# A minibinder against a Bacillaceae universal stress protein

The target is a universal stress protein from Bacillaceae, or possibly one domain of it.

Target sequence: MIIMYKNILVPIDGSDGSRQALAIGTDLAKKDEAELTVVLVNEEMVMPSYRAGYPISGQHPGVLEKDLRQADASVERHQEFLSEAKSDVQTRHPKVTTQLLEGEPAHSICEYAERKDMDIIVIGSRGLSGLKKLVLGSVSQKVVSHANCPVLVAK

The site spans the target's N-terminus, the helix carrying Ile24 to Asp32, and the C-terminal stretch from Val144 to Lys155. An 88-residue binder meets it mainly with its third strand and first helix.

Starting binder: GNEIPSIAYKDEDGNIIVEVPLSESISLYLRGEKPIEEFLEIAKEEIKKLAKFAKEVFPEVPVHLTEEDIEEVIEEHRERLERQKKRQ

A model of the two together, with the target as the first chain:
């Protein structure tokens, strides 16, 4: 057996396209017994300083406690979504991990893939128009243009 | 094969993109910075790897690209670039 891809990255966002990409990424991972990493990008308004380990109170006088609670609730919702995706994948491929990313989706995905030496990104397209080529959505278009590894686009 | 060939093009930022339509619903994209001939050799090997896996993983997907088909497309692109240089 020839192992082509050992570390496969699948960004998800709950869309039909991302579910398709996850199914395809899982099938590729099963074939080579690869490690599959599923990422979700939290792009909701978050106070970066407290997530980067800076003191939260006293250092940012404009940060309200309700803003901190909203950020925590947002992280919890995104983590629950990832946990559900992981559970679904694990029934078919146990070598799966998840990671919540923060920030602009395409940049976060490409930075993560480079930092972790991912062999391939499997990402959904924004539905096809029926033309001669896949119609890339804004995130998938940017990932194709900036990733340092192959990108497999599914619709 | 007799299906859709690989395409090399430049995006808005000047990056070289190779698009390989593996099926109606799956395409492979490879991005390279430079130089273009060096990137085409890397792209050829990556396309061959995934085309082989796609045939095994997605047997219902008509992936008909052979190694020879991929090499022909890349060599034709290289020859086109060389002809453009001579006309300068």
């Amino acid at each position: 057996m020839i192992i082509m891809y050992k570390n496969i990255l699948v960004p998800i966002d709950g869309s039909d396209g991302s579910r398709q990409a996850l199914a395809i990424g899982t099938d590729l991972a099963k074939k080579d017994e690869a490690e599959l990493t599923v990422v979700l990008v939290n792009e909701e308004m978050v106070m970066p300083s407290y997530r980067a380990g800076y003191p939260i109170s006293g250092q940012h006088p404009g940060v309200l406690e309700k803003d901190l609670r909203q950020a925590d609730a947002s992280v919890e919702r995104h983590q629950e979504f990832l946990s559900e995706a992981k559970s679904d994948v694990q029934t078919r491929h146990p070598k799966v991990t998840t990671q919540l990313l923060e920030g602009e989706p395409a940049h976060s995905i490409c930075e993560y893939a480079e930092r972790k030496d991912m062999d391939i990104i499997v990402i959904g397209s924004r539905g096809l128009s029926g033309l001669k080529k896949l119609v890339l959505g804004s995130v998938s278009q940017k990932v194709v243009s900036h990733a340092n590894c192959p990108v497999l686009v599914a619709k | 094969g007799n299906e859709i060939p690989s395409i090399a093009y430049k995006d808005e930022d000047g990056n070289i993109i190779v698009e390989v339509p593996l099926s109606e619903s799956i395409s492979l994209y490879l991005r390279g910075e430079k130089p273009i001939e060096e990137f085409l050799e890397i792209a050829k090997e990556e396309i061959k790897k995934l085309a082989k896996f796609a045939k095994e993983v997605f047997p219902e997907v008509p992936v008909h690209l052979t190694e020879e088909d991929i090499e022909e497309v890349i060599e034709e692109h290289r020859e086109r670039l060389e002809r453009q240089k001579k006309r300068q």

All structures and changes in binding described here come from computation, not experiment. Each mutant is compared with the parent sequence, the best design up to that point.

## The binder's third strand and its surroundings

What does E24L/F53K do?

Result: The mutant underperforms badly in silico, and the model cannot place it reliably. Binder Glu24 only grazes target Lys155, whereas Phe53, in the first helix, rests against target Tyr5 and Asp32. Losing that ring may matter more, but the mutations are not tested separately.

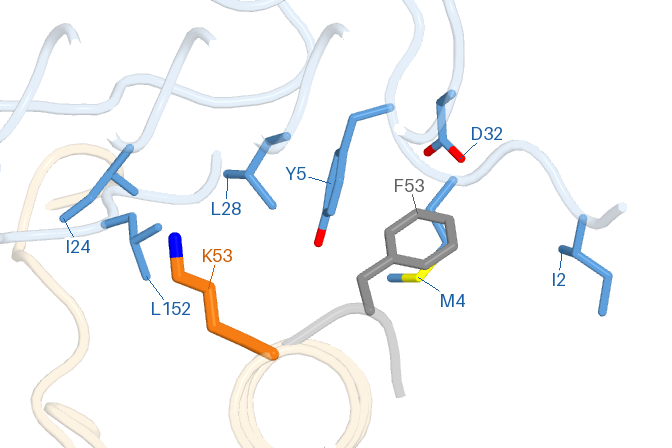
F53K overlaid on the parent's pose near target Tyr5, Leu28 and Asp32, with the old side chain gray, the new one orange and target residues blue. Here and below, any dashes link polar atoms that lie close in one sampled model; some don't hold up in repeat predictions, and the text doesn't count them.

How does I26L/L30K fare?

Result: It is much less likely to bind, by the model, and its position is uncertain. In the parent's strand, Ile26 touches target Ile24 and Leu152, and Leu30 touches target Pro150. Reshaping one nonpolar contact or charging the other could be responsible.

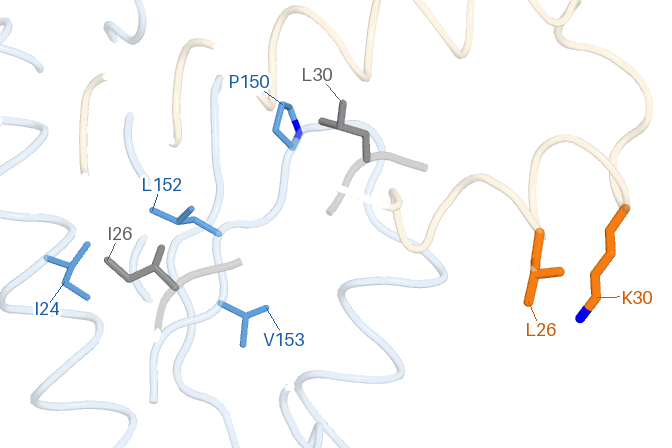
I26L/L30K overlaid on the parent's pose near target Ile24, Pro150 and Leu152.

What follows from E24M/Y29Q?

Result: The mutant is far inferior by the score, with no dependable arrangement. Binder Tyr29 covers target Leu136, Val144 and Val153 while its backbone bonds to Val151. Polar glutamine probably suits this greasy patch poorly, though Met24 may contribute.

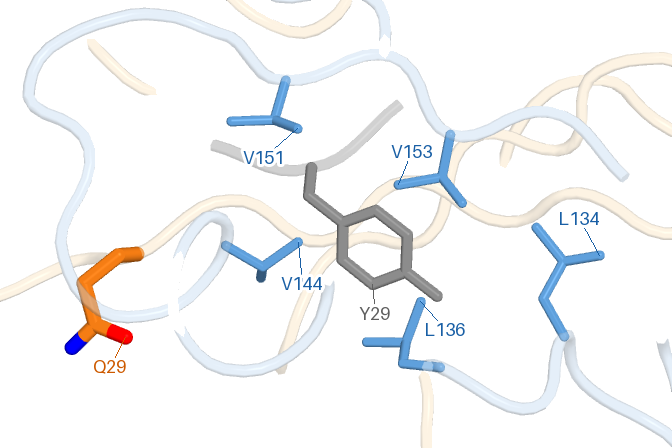
Y29Q overlaid on the parent's pose near target Leu136, Val144 and Val153.

And I7A/Y29L?

Result: It underperforms in silico, again without a trustworthy placement. Leucine keeps binder position 29 nonpolar but may cover less than the ring. Binder Ile7 makes no lasting target contact, although shrinking it could disturb the fold.

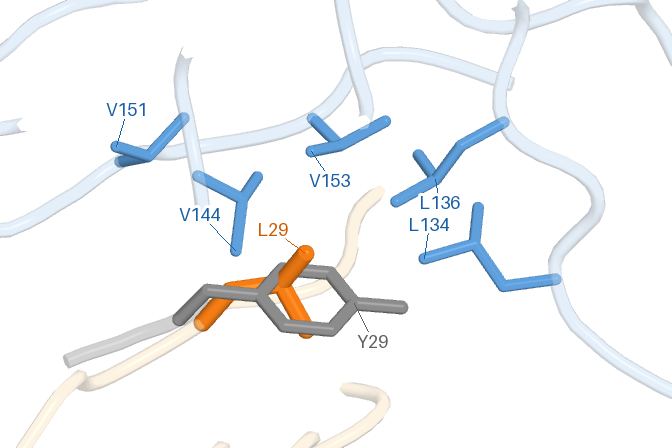
Y29L near target Leu136, Val144 and Val153.

What is the effect of E33K?

Result: The mutant outperforms in silico and becomes the parent sequence. Neither side chain at this binder loop position holds the target, so the effect is presumably indirect. Elsewhere, binder Ile17 reaches target Ser145, Leu50 reaches target Leu28, and Lys49 forms a salt bridge with target Asp32, while Val57 loosens from target Asp27.

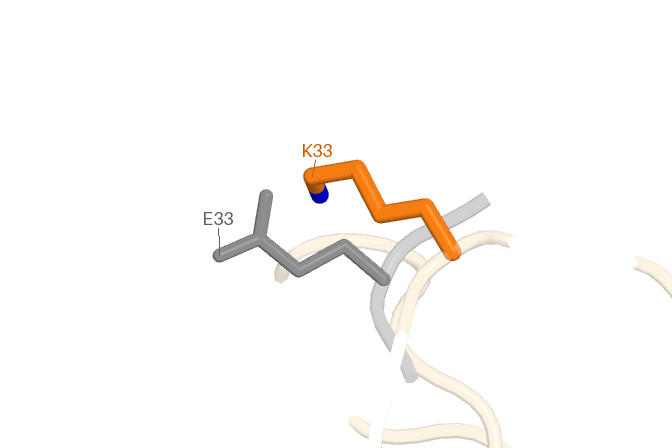
E33K, with no target residue close enough to draw.

How does S25D compare?

Result: By the model, it is less likely to bind. This binder loop residue keeps its backbone hydrogen bond to target Lys155, but aspartate adds no salt bridge. Binder Ile17 leaves target Ser145; otherwise the contacts explain little.

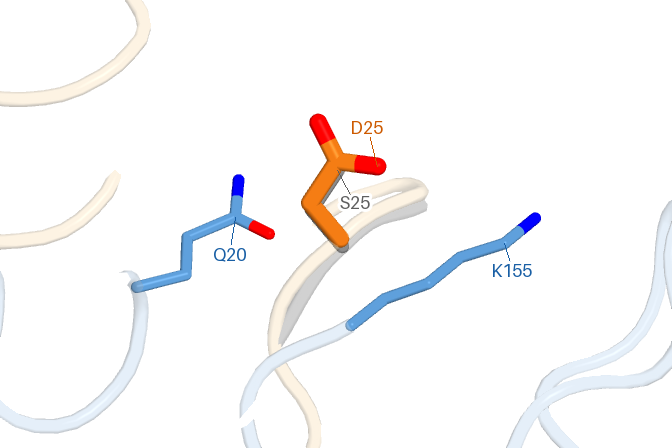
S25D near target Gln20 and Lys155.

## The central face and its borders

What happens with L50Y?

Result: The mutant is far inferior by the score, and its docking is unresolved. Leu50, in the binder's first helix, sits against target Tyr5 and Leu28. Tyrosine may be too bulky or too polar for that space.

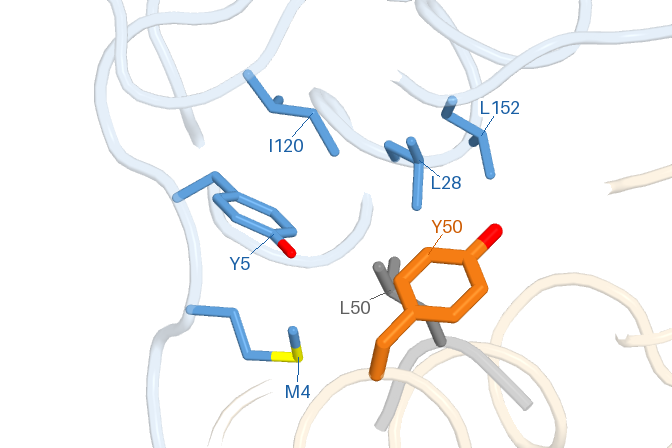
L50Y near target Tyr5, Leu28, Ile120 and Leu152.

What about L28M?

Result: It underperforms severely in silico. The binder's strand residue Leu28 touches only target Leu152, while methionine also reaches Ile120, Pro150 and Val151. However, binder Glu46 loses its packing with target Tyr5, and Lys49 lets go of target Ile3, as the helix makes new contacts with target Met4 and Tyr5. The longer side chain may be displacing the helix.

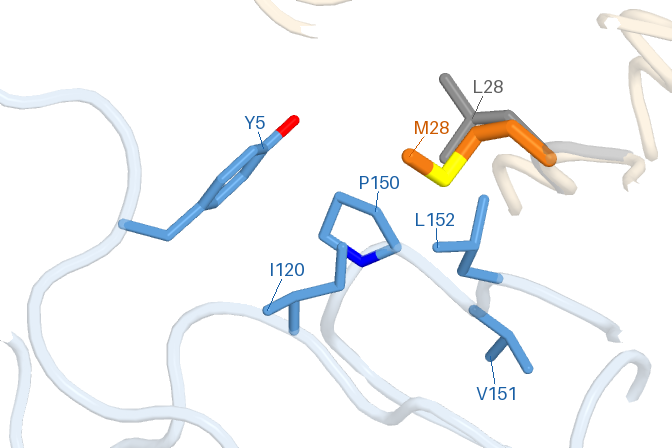
L28M near target Ile120, Pro150, Val151 and Leu152.

What does I17F/V57I do?

Result: The pair is more likely to bind, by the model, and both mutations enter the parent sequence. Phe17, in the binder's second strand, keeps the contact with target Ser145. In the helix, Val57 only brushes target Asp27, whereas Ile57 meets target Ile24, a natural nonpolar partner. Binder Leu50 gains target Ile120 and Glu45 gains target Met1, while Arg31 loses packing with target Ser145. Neither mutation can be credited alone.

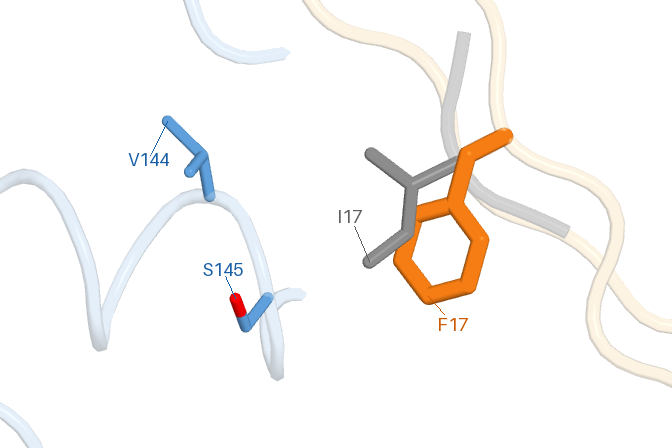
I17F near target Val144 and Ser145.

How does R31M/E56T fare?

Result: Predicted binding is much less likely, and no reliable complex emerges. Binder Arg31 hydrogen-bonds to target Asn148 and the backbone of Ser145 and His146, which methionine's side chain cannot do. Threonine also removes binder Glu56's salt bridge with target Lys31. Either loss could matter.

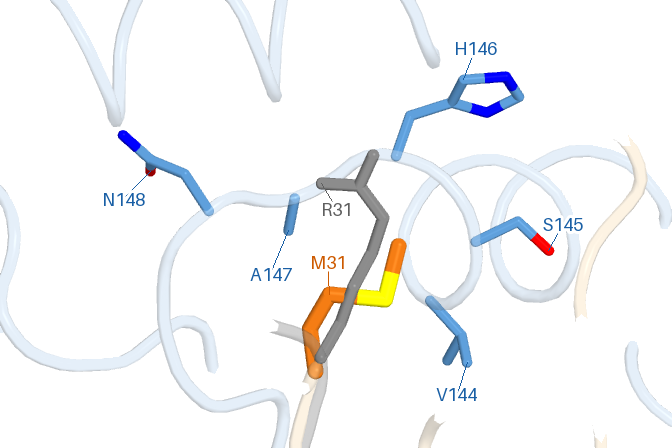
R31M near target Ser145, His146 and Asn148.

What if L28M and L50Y are combined?

Result: The mutant is far inferior by the score and cannot be placed with confidence. The binder's two leucines contact adjoining surface, target Leu152 for Leu28 and target Tyr5, Leu28 and Ile120 for Leu50. Enlarging both plausibly crowds it, consistent with each mutation's earlier showing.

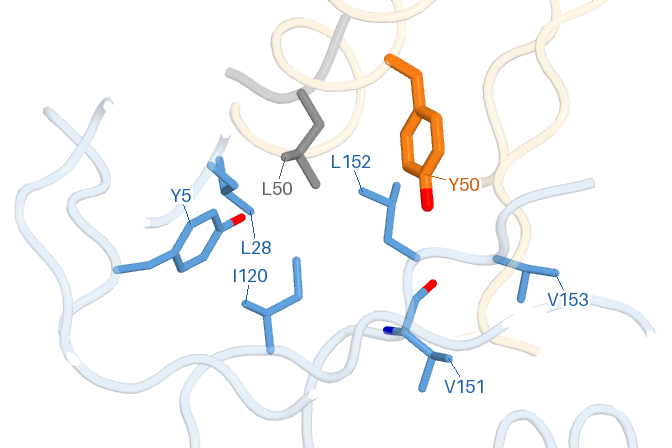
L50Y overlaid on the parent's pose near target Tyr5, Leu28 and Ile120.

What does L30K do alone?

Result: It underperforms heavily in silico, leaving the binding geometry uncertain. Binder Leu30's contact with target Pro150 apparently calls for a nonpolar side chain. This mutation could account for the I26L/L30K outcome, so the effect of I26L remains unknown.

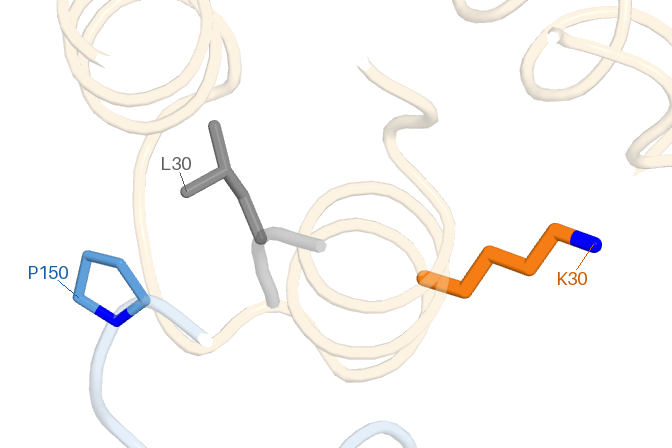
L30K overlaid on the parent's pose near target Pro150.

## Along the binder's first helix

How does E24D/K49Q compare?

Result: The mutant is inferior by the score. Binder position 24 stays marginal beside target Lys155. Gln49 keeps the lysine's packing and backbone hydrogen bond with target Ile3, but loses target Tyr5 and the Asp32 salt bridge. Binder Glu45 and Leu50 also lose target Met1 and Leu28, respectively. The missing charge is a plausible, though unisolated, cause.

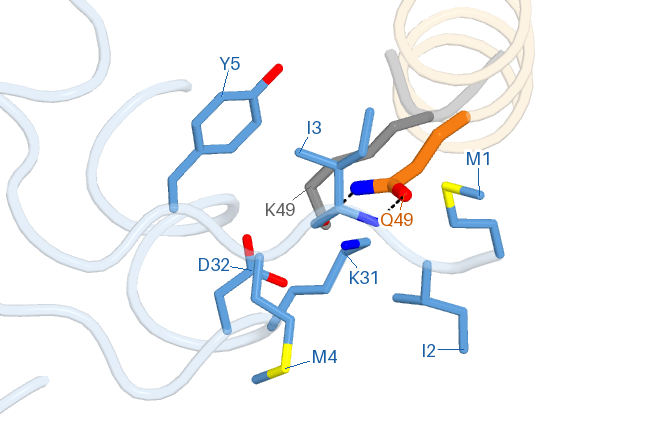
K49Q near target Ile3, Tyr5 and Asp32.

What follows from E56R/F58W?

Result: The model finds it far less likely to bind. Binder Arg56 replaces the salt bridge to target Lys31 with a like charge, probably causing repulsion. Trp58, just past the helix, touches target Ile24 as phenylalanine does, though its bulk may also count. Despite gains elsewhere, binder Glu45 and Glu46 slip off the target's N-terminus.

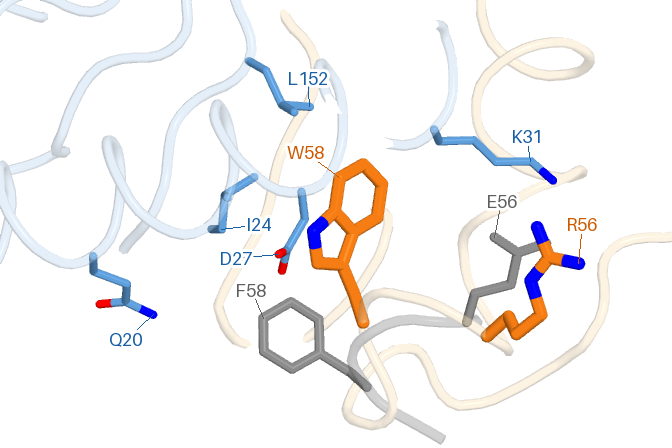
E56R/F58W near target Ile24, Asp27 and Lys31.

What is the effect of E46P?

Result: In silico, it underperforms by a wide margin. Proline keeps binder Glu46's contact with target Ile3 but loses its packing and hydrogen bond with target Tyr5. Lacking a backbone NH, it may also distort the helix. Binder Leu50 loses target Ile120, while Phe17 gains target Val144.

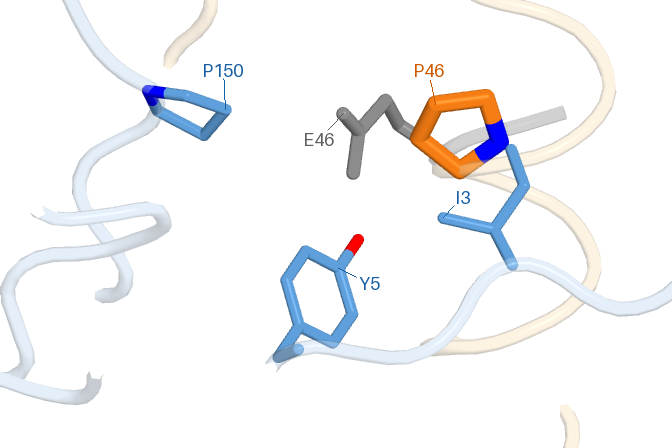
E46P near target Ile3, Tyr5 and Pro150.

How does E46Q/H77F fare?

Result: The mutant is superior by the score, and both mutations are kept. Binder Gln46 preserves the target Ile3 and Tyr5 contacts, hydrogen bond included, and adds Pro150; a neutral amide may suit these largely nonpolar surroundings. Binder Leu50 takes over target Leu152 from binder Leu28, and Lys52 replaces Glu45 against target Met1. Position 77, in the second helix, has no persistent target contact before or after, but an indirect contribution remains possible.

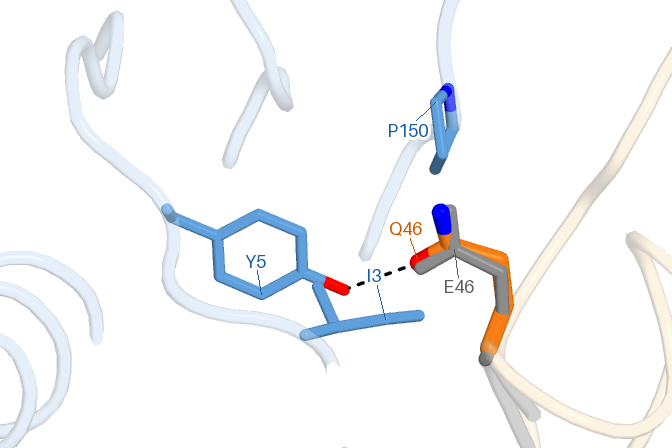
E46Q near target Ile3, Tyr5 and Pro150.

## The whole interface

The best design carries I17F/E33K/E46Q/V57I/H77F. It far outperforms the start in silico, and its modelled interface is confident.

Final binder: GNEIPSIAYKDEDGNIFVEVPLSESISLYLRGKKPIEEFLEIAKEQIKKLAKFAKEIFPEVPVHLTEEDIEEVIEEFRERLERQKKRQ

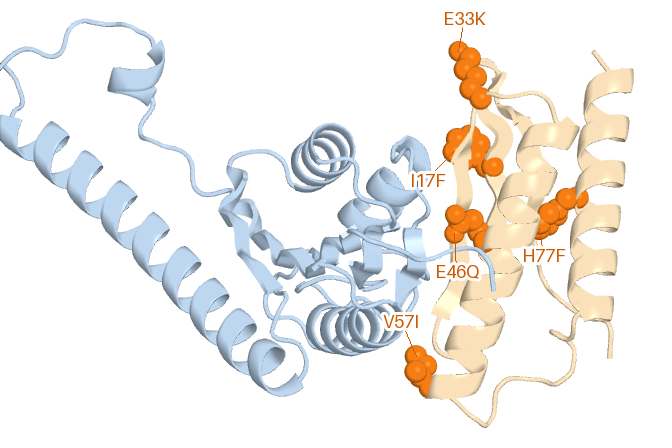
The final complex, with the target pale blue, the binder pale orange and side chains that differ from the start as orange spheres.

The predictions favor a binder strand whose backbone pairs with target Val151, Val153 and Lys155. Along it, they favor aromatic Tyr29 over target Leu136, Val144 and Val153, nonpolar Leu30 against target Pro150, and Arg31 bonding around target Ser145 to Asn148. The evidence for Tyr29 and Arg31 comes only from double mutants.

On the helix, they favor Leu50 in the central hydrophobic patch, with nonpolar Phe53, Ile57 and neighboring Phe58 against target Ile24. Polar partners line the rim: Gln46 hydrogen-bonds to target Tyr5, positive Lys49 pairs with target Asp32, and negative Glu56 with target Lys31.

The predictions argue against larger or longer side chains at binder positions 28 and 50, lysine at 30, aspartate at 25, proline at 46 and probably positive charge at 56. Extra contacts at one position do not ensure better predicted binding.